# Editing a nanobody against a LAGLIDADG homing endonuclease

Our target is a LAGLIDADG homing endonuclease from Cactaceae, possibly just one domain of it: MREHGKPCGQPRKSNNGDRPPSICCSYTTKGDQRTCPVAHHLQHFMLIIKPSTTPSQALVFDFQPRDPEDIYVALSALRGKSVPGITRVRKISGLPRSRCWFIDATKPNAVEAAYEFNSNWKTDLRIGYHECRHYTNGLAEVLTGKKNVLERLRTDDQIKPDVQSSRT

Our starting nanobody, numbered sequentially along its chain: QVQLVESGGGLVQAGGSLRLSCAASGSIRDIITEGWYRQAPGKQRELVATITSGGETWYADSVKGRFTISRDNAKNTVYLQMNSLKPEDTAVYYCRHFAFRGNPLPPYWGQGTQVTVSS

Every structure and every rise or fall in binding here is a computed prediction, with no measurement to confirm it.

## 1. W58Y, F98L, R101L

We begin with the starting nanobody as our working design. Its Trp58, in CDR2, rests on target Pro108 and Asn109. In CDR3, Phe98 meets target Val111, Glu112 and Tyr115, while Arg101 has no steady partner.

The mutant ranks far lower and cannot be placed reliably. Leucine may cover that helical patch less well than a ring, but we cannot separate the edits.

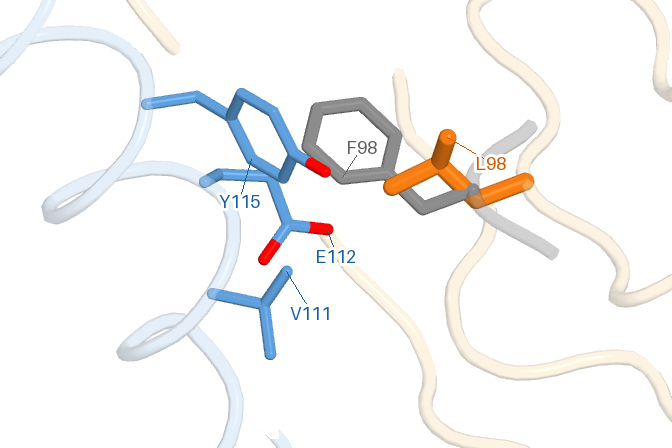
F98L overlaid on the earlier pose by target Val111, Glu112 and Tyr115, with the old side chain gray, the new orange and the target blue. Throughout, dashed lines are the polar contacts of just the one model drawn; the text counts only contacts that most of the models share.

## 2. T52I, F100M

The binder's Thr52, in CDR2, touches target Pro108, and Phe100 lies against target Gln57, Leu59 and Lys91.

These edits are predicted to weaken binding greatly, and the pose is uncertain. Both new residues are hydrophobic, so greasiness alone seems insufficient.

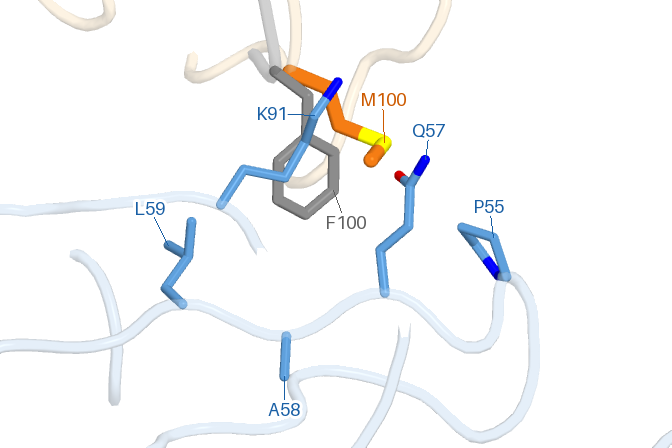
F100M overlaid on the earlier pose near target Gln57, Leu59 and Lys91.

## 3. S53I, W58M, F100V

Here both Trp58 and Phe100 lose their rings, and Ser53, which grazes target Ser52, Thr54 and Pro55, grows.

We get a much lower ranking and no dependable pose. Smaller side chains may leave both aromatic sites underfilled.

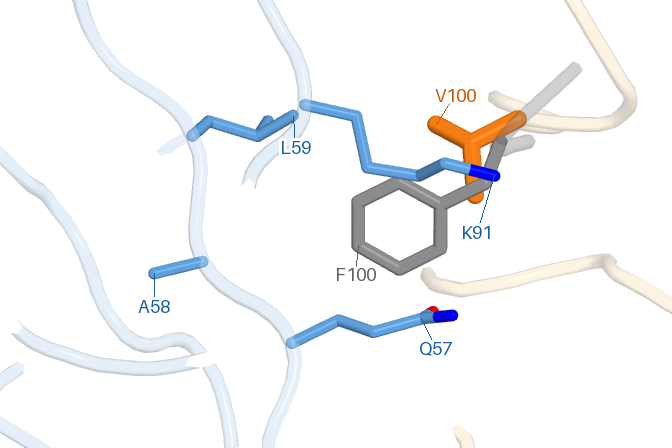
F100V overlaid on the earlier pose beside target Gln57, Leu59 and Lys91.

## 4. W58D, F98L

Now Trp58, on target Pro108 and Asn109, becomes an acid, and Phe98, on the target helix, again becomes leucine.

This mutant is predicted to bind worse, with its position unresolved. Lost aromatic packing at either site could be responsible.

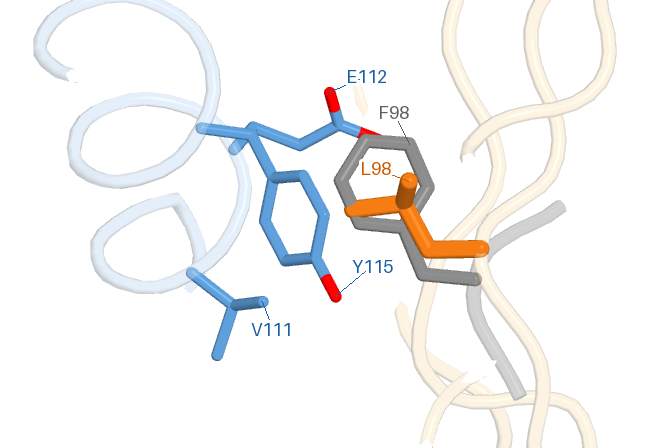
F98L with target Val111, Glu112 and Tyr115.

## 5. T33I, F100Y, G102N, P104A

In CDR1, Thr33 hydrogen-bonds to target Glu112. Phe100 packs by target Lys91, which Gly102 skims, and Pro104 brushes target Val89 and Tyr115.

Expected affinity falls sharply, and no convincing pose emerges. Isoleucine lacks threonine's hydroxyl, and replacing glycine and proline may also reshape CDR3.

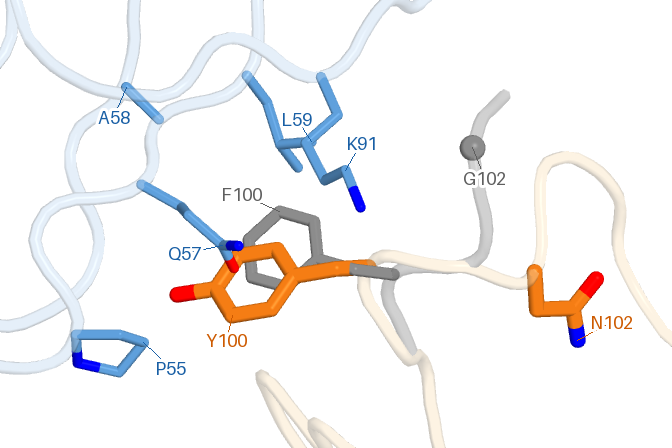
F100Y and G102N overlaid on the earlier pose near target Gln57, Leu59 and Lys91.

## 6. W58Y, F100N

Trp58, against target Pro108, stays aromatic, while Phe100, against target Leu59, turns small and polar.

The pair ranks far lower, without a trustworthy pose. Asparagine is probably a poor partner for leucine, though it is not tested alone.

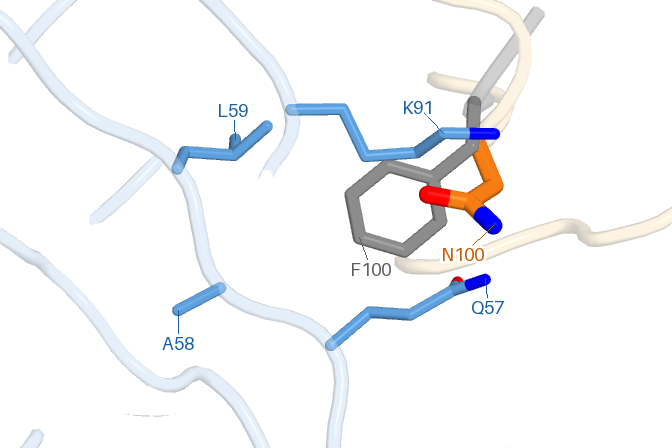
F100N overlaid on the earlier pose by target Gln57, Leu59 and Lys91.

## 7. T57K, F100S, L105I

Thr57 and Leu105 only brush target Pro108 and Tyr115, respectively. Phe100 packs on the target's strands.

Predicted binding is much weaker, and the placement is unclear. Serine plausibly leaves the ring's space empty.

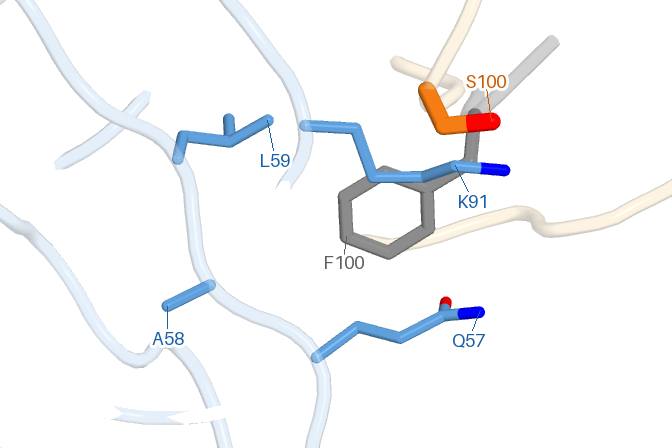
F100S overlaid on the earlier pose beside target Gln57, Leu59 and Lys91.

## 8. I32D, T52I, G54Y

Ile32, in CDR1, sits on target Pro51 and Leu59. Thr52 meets target Pro108, and Gly54 grazes target Ser52.

This combination is expected to reduce affinity considerably. We have no firm pose, but a charge against nonpolar residues is likely costly, and CDR2 may be crowded.

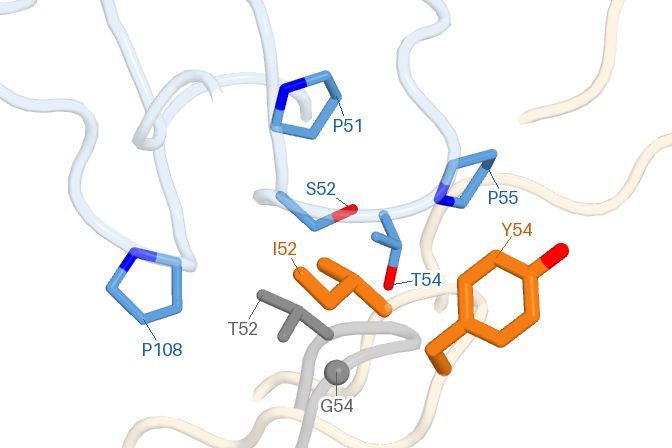
T52I and G54Y near target Pro51, Ser52, Thr54 and Pro108.

## 9. T50K, T52H, T57F, P104Y

In CDR2, Thr50 packs on target Asn109 and Glu112, and Thr52 on Pro108. Thr57 and Pro104 touch the target only lightly.

The mutant lands far lower in the ranking and finds no reliable pose. Every replacement is larger, so crowding may outweigh any attraction between lysine and target Glu112.

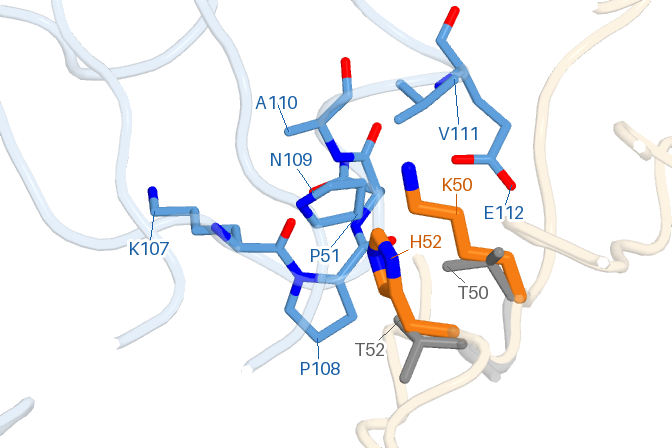
T50K and T52H overlaid on the earlier pose by target Pro108, Asn109 and Glu112.

## 10. T33Y, W58L, F100N, R101S

We change the binder residues facing target Glu112, Pro108 and Leu59, along with the unengaged Arg101.

The result is predicted to bind worse, and in a different pose. Tyr33 now packs on target Val89 and Tyr115 and hydrogen-bonds to Asn118. Leu58 moves to target Gln57 and Leu59, while Asn100 and Ser101 just reach target Ser119. These contacts apparently cannot replace the original set.

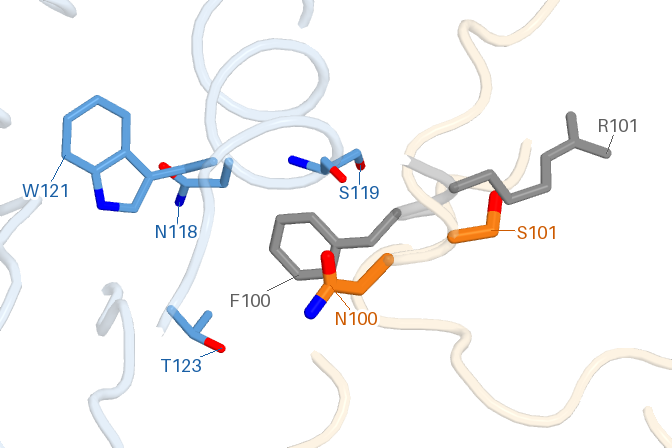
F100N and R101S near target Asn118, Ser119 and Thr123, with the old binder overlaid on the new pose.

## 11. E56S, W58Y, P104D

Glu56 and Trp58 both lean on target Pro108, with Trp58 also on Asn109. Pro104 skims target Val89 and Tyr115.

This mutant ranks higher and becomes the working design. Ser56 keeps its packing and hydrogen-bonds to target Asp18, Tyr58 additionally reaches target Lys107, and Asp104 grazes target Val89. Elsewhere, Ile32 leaves target Leu59, and Asn103 gains a backbone-to-backbone hydrogen bond with target Lys91. Removing proline may let CDR3 settle against that strand, although the CDR2 edits could also contribute.

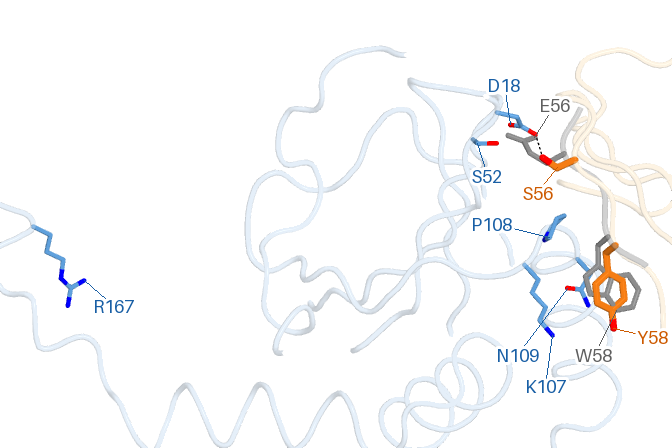
W58Y and E56S with target Asp18, Lys107, Pro108 and Asn109.

## 12. T52M, N103T, D104G, L105E

Thr52 touches target Pro108, Asn103 bonds to target Lys91, and Asp104 brushes target Val89. Leu105 now packs on target Leu59, and its backbone hydrogen-bonds to target Tyr115.

The edits are predicted to weaken binding severely, leaving the pose in doubt. Glutamate would put charge on a nonpolar patch, and glycine may loosen the loop.

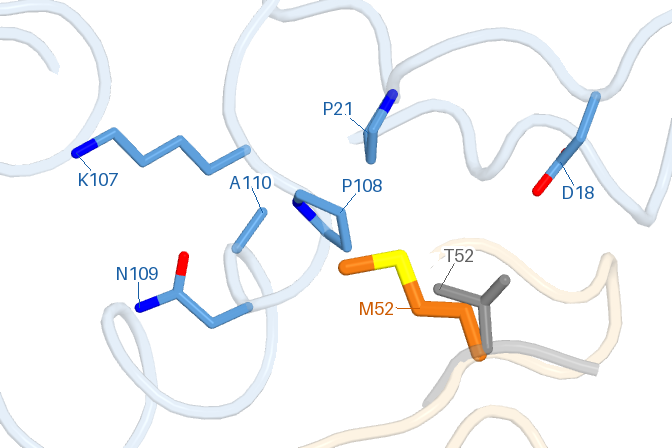
T52M overlaid on the earlier pose near target Lys107, Pro108 and Asn109.

## 13. I32V, S56E, Y58W, P106V

Ser56, bonded to target Asp18, and Tyr58, on target Lys107 through Asn109, revert. Ile32 rests on target Pro51, and Pro106 has no lasting contact.

This set is expected to enhance affinity, so we carry it forward. Glu56 loses the bonds to target Asp18, Trp58 keeps tyrosine's partners, Val32 just brushes target Val111, and Val106 stays unengaged. Binder Pro107 gains packing on target Tyr115 as Leu105 loses its bond there. The contacts do not readily explain the gain.

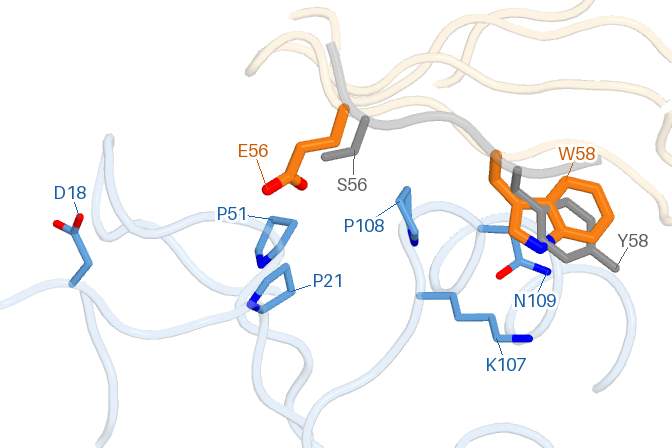
Y58W and S56E beside target Asp18, Lys107, Pro108 and Asn109.

## 14. G54S, P107D

The binder's Gly54 now has no steady partner, and its Pro107 lies on target Tyr115.

The mutant is predicted to bind better and is our new working design. Ser54 grazes target Ser52 and Thr54, and Asp107 makes no stable contact. Leu105 packs on target Tyr115 and regains its backbone bond, while Phe100 picks up target Gln57. Binder Arg96 loses a salt bridge to target Glu112, so better seating of CDR3 may matter more than that charge pair.

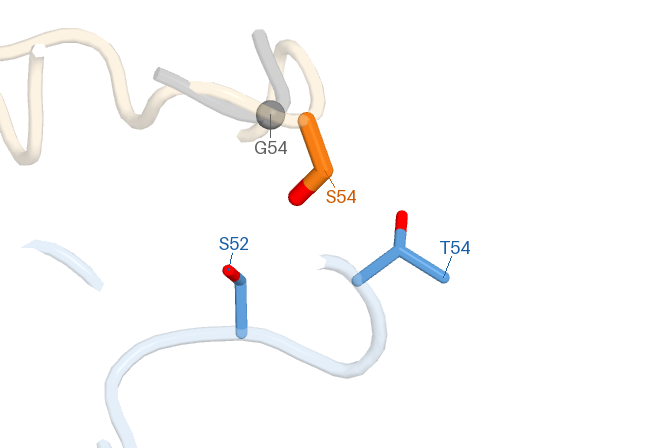
G54S with target Ser52 and Thr54.

## 15. T33S, T57D, F98Y, F100Y

Thr33 bonds to and packs on target Glu112, and Thr57 skims target Pro108. Phe98 and Phe100 cover the target's helix and strands, respectively.

The ranking drops steeply, with no credible pose. The added hydroxyls may be awkward to bury, though either threonine edit could share the blame.

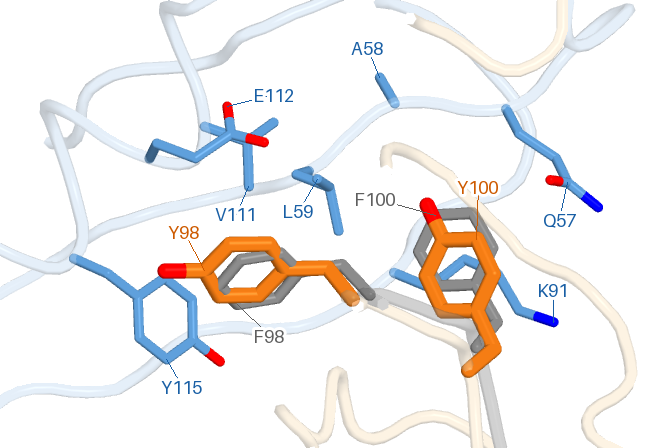
F100Y and F98Y with target Gln57, Leu59, Lys91, Val111, Glu112 and Tyr115.

## 16. T50V, N103Y, L105G

Thr50 now hydrogen-bonds to target Glu112, and Asn103 to target Lys91. Leu105 covers target Leu59, Val89 and Tyr115.

Predicted affinity is greatly reduced, and the binder cannot be positioned with confidence. Valine mimics threonine without its hydroxyl, and glycine discards leucine's packing; either could hurt.

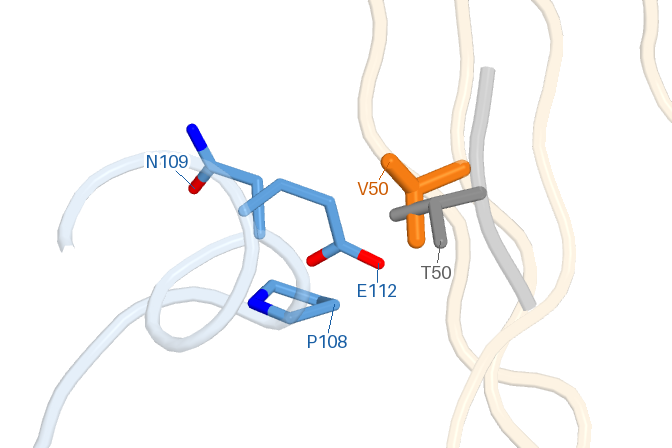
T50V beside target Pro108, Asn109 and Glu112.

## 17. V32L, E56S, W58Y

Val32 sits on target Pro51, Glu56 on target Pro108, and Trp58 on target Pro108 and Asn109.

This mutant ranks lower. All the partners are retained, so the contacts offer little explanation. Notice that E56S and W58Y belonged to an earlier gain, but here Ser56 makes no bond to target Asp18. Their value may depend on the surrounding sequence, or Leu32 may fit less well.

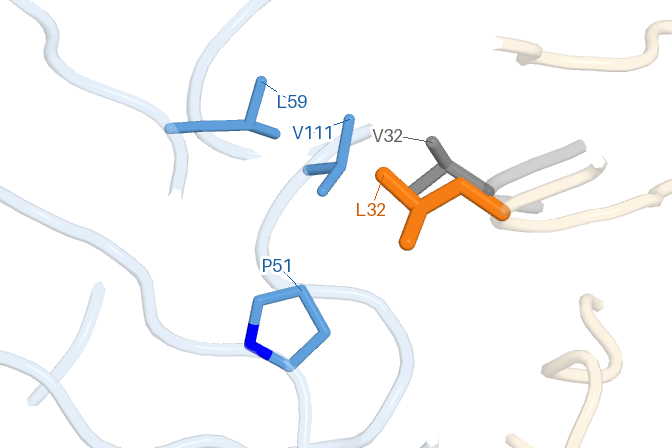
V32L near target Pro51, Leu59 and Val111.

## 18. T50I, R96K, N103K, L105F

Thr50 and Asn103 hydrogen-bond to target Glu112 and Lys91, respectively. Arg96 brushes target Tyr115, where Leu105 packs.

These edits are predicted to weaken binding substantially, and the pose is unreliable. Position 50 again loses its hydroxyl, lysine at 103 may repel target Lys91, and phenylalanine may overfill leucine's site.

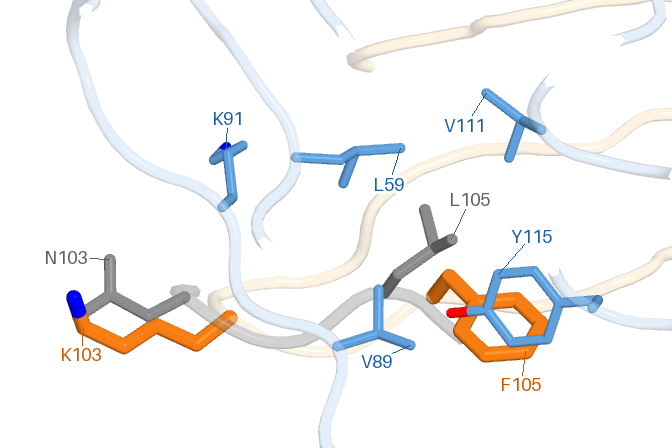
L105F and N103K with target Leu59, Val89, Lys91 and Tyr115.

## What this target wants

The best design is mutant 14, which carries I32V, G54S, P104D, P106V and P107D. It ranks far higher than the start, and its predicted interface is confident.

Its sequence: QVQLVESGGGLVQAGGSLRLSCAASGSIRDIVTEGWYRQAPGKQRELVATITSSGETWYADSVKGRFTISRDNAKNTVYLQMNSLKPEDTAVYYCRHFAFRGNDLVDYWGQGTQVTVSS

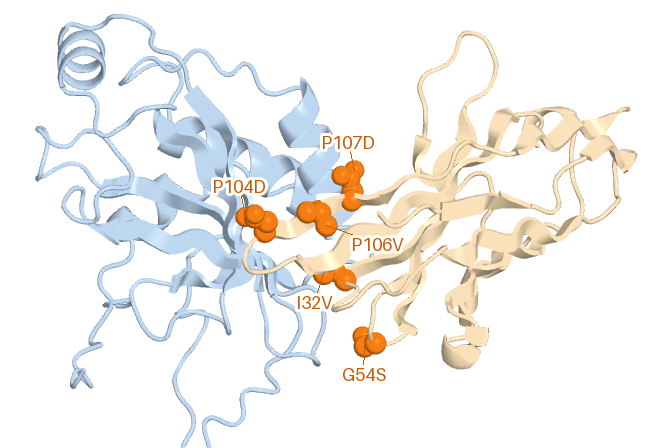
The final complex, with the target pale blue, the binder pale orange and side chains that differ from the start as orange spheres.

The predictions favor phenylalanine at binder 98, on target Val111, Glu112 and Tyr115, and at binder 100, on target Gln57, Leu59 and Lys91. They favor leucine at 105, across target Leu59, Val89 and Tyr115, with the backbone of Gly102 and Asn103 bonding to target Lys91.

Target Glu112 appears to want small hydroxyl-bearing partners, Thr33 and Thr50, with framework Leu47 alongside. Around target Pro108, the predictions favor a compact Thr52 and an aromatic at 58, with Trp58 and Glu56 in the best design. A modest hydrophobic residue at 32 suits target Pro51.

Each gain includes replacing a CDR3 proline, at 104, 106 or 107, but no edit is tested alone, so these preferences remain inferences. The predictions argue against replacing either phenylalanine, even with tyrosine, enlarging Thr50 or Thr52, removing the hydroxyls facing target Glu112, or putting charge at binder 32 or 105.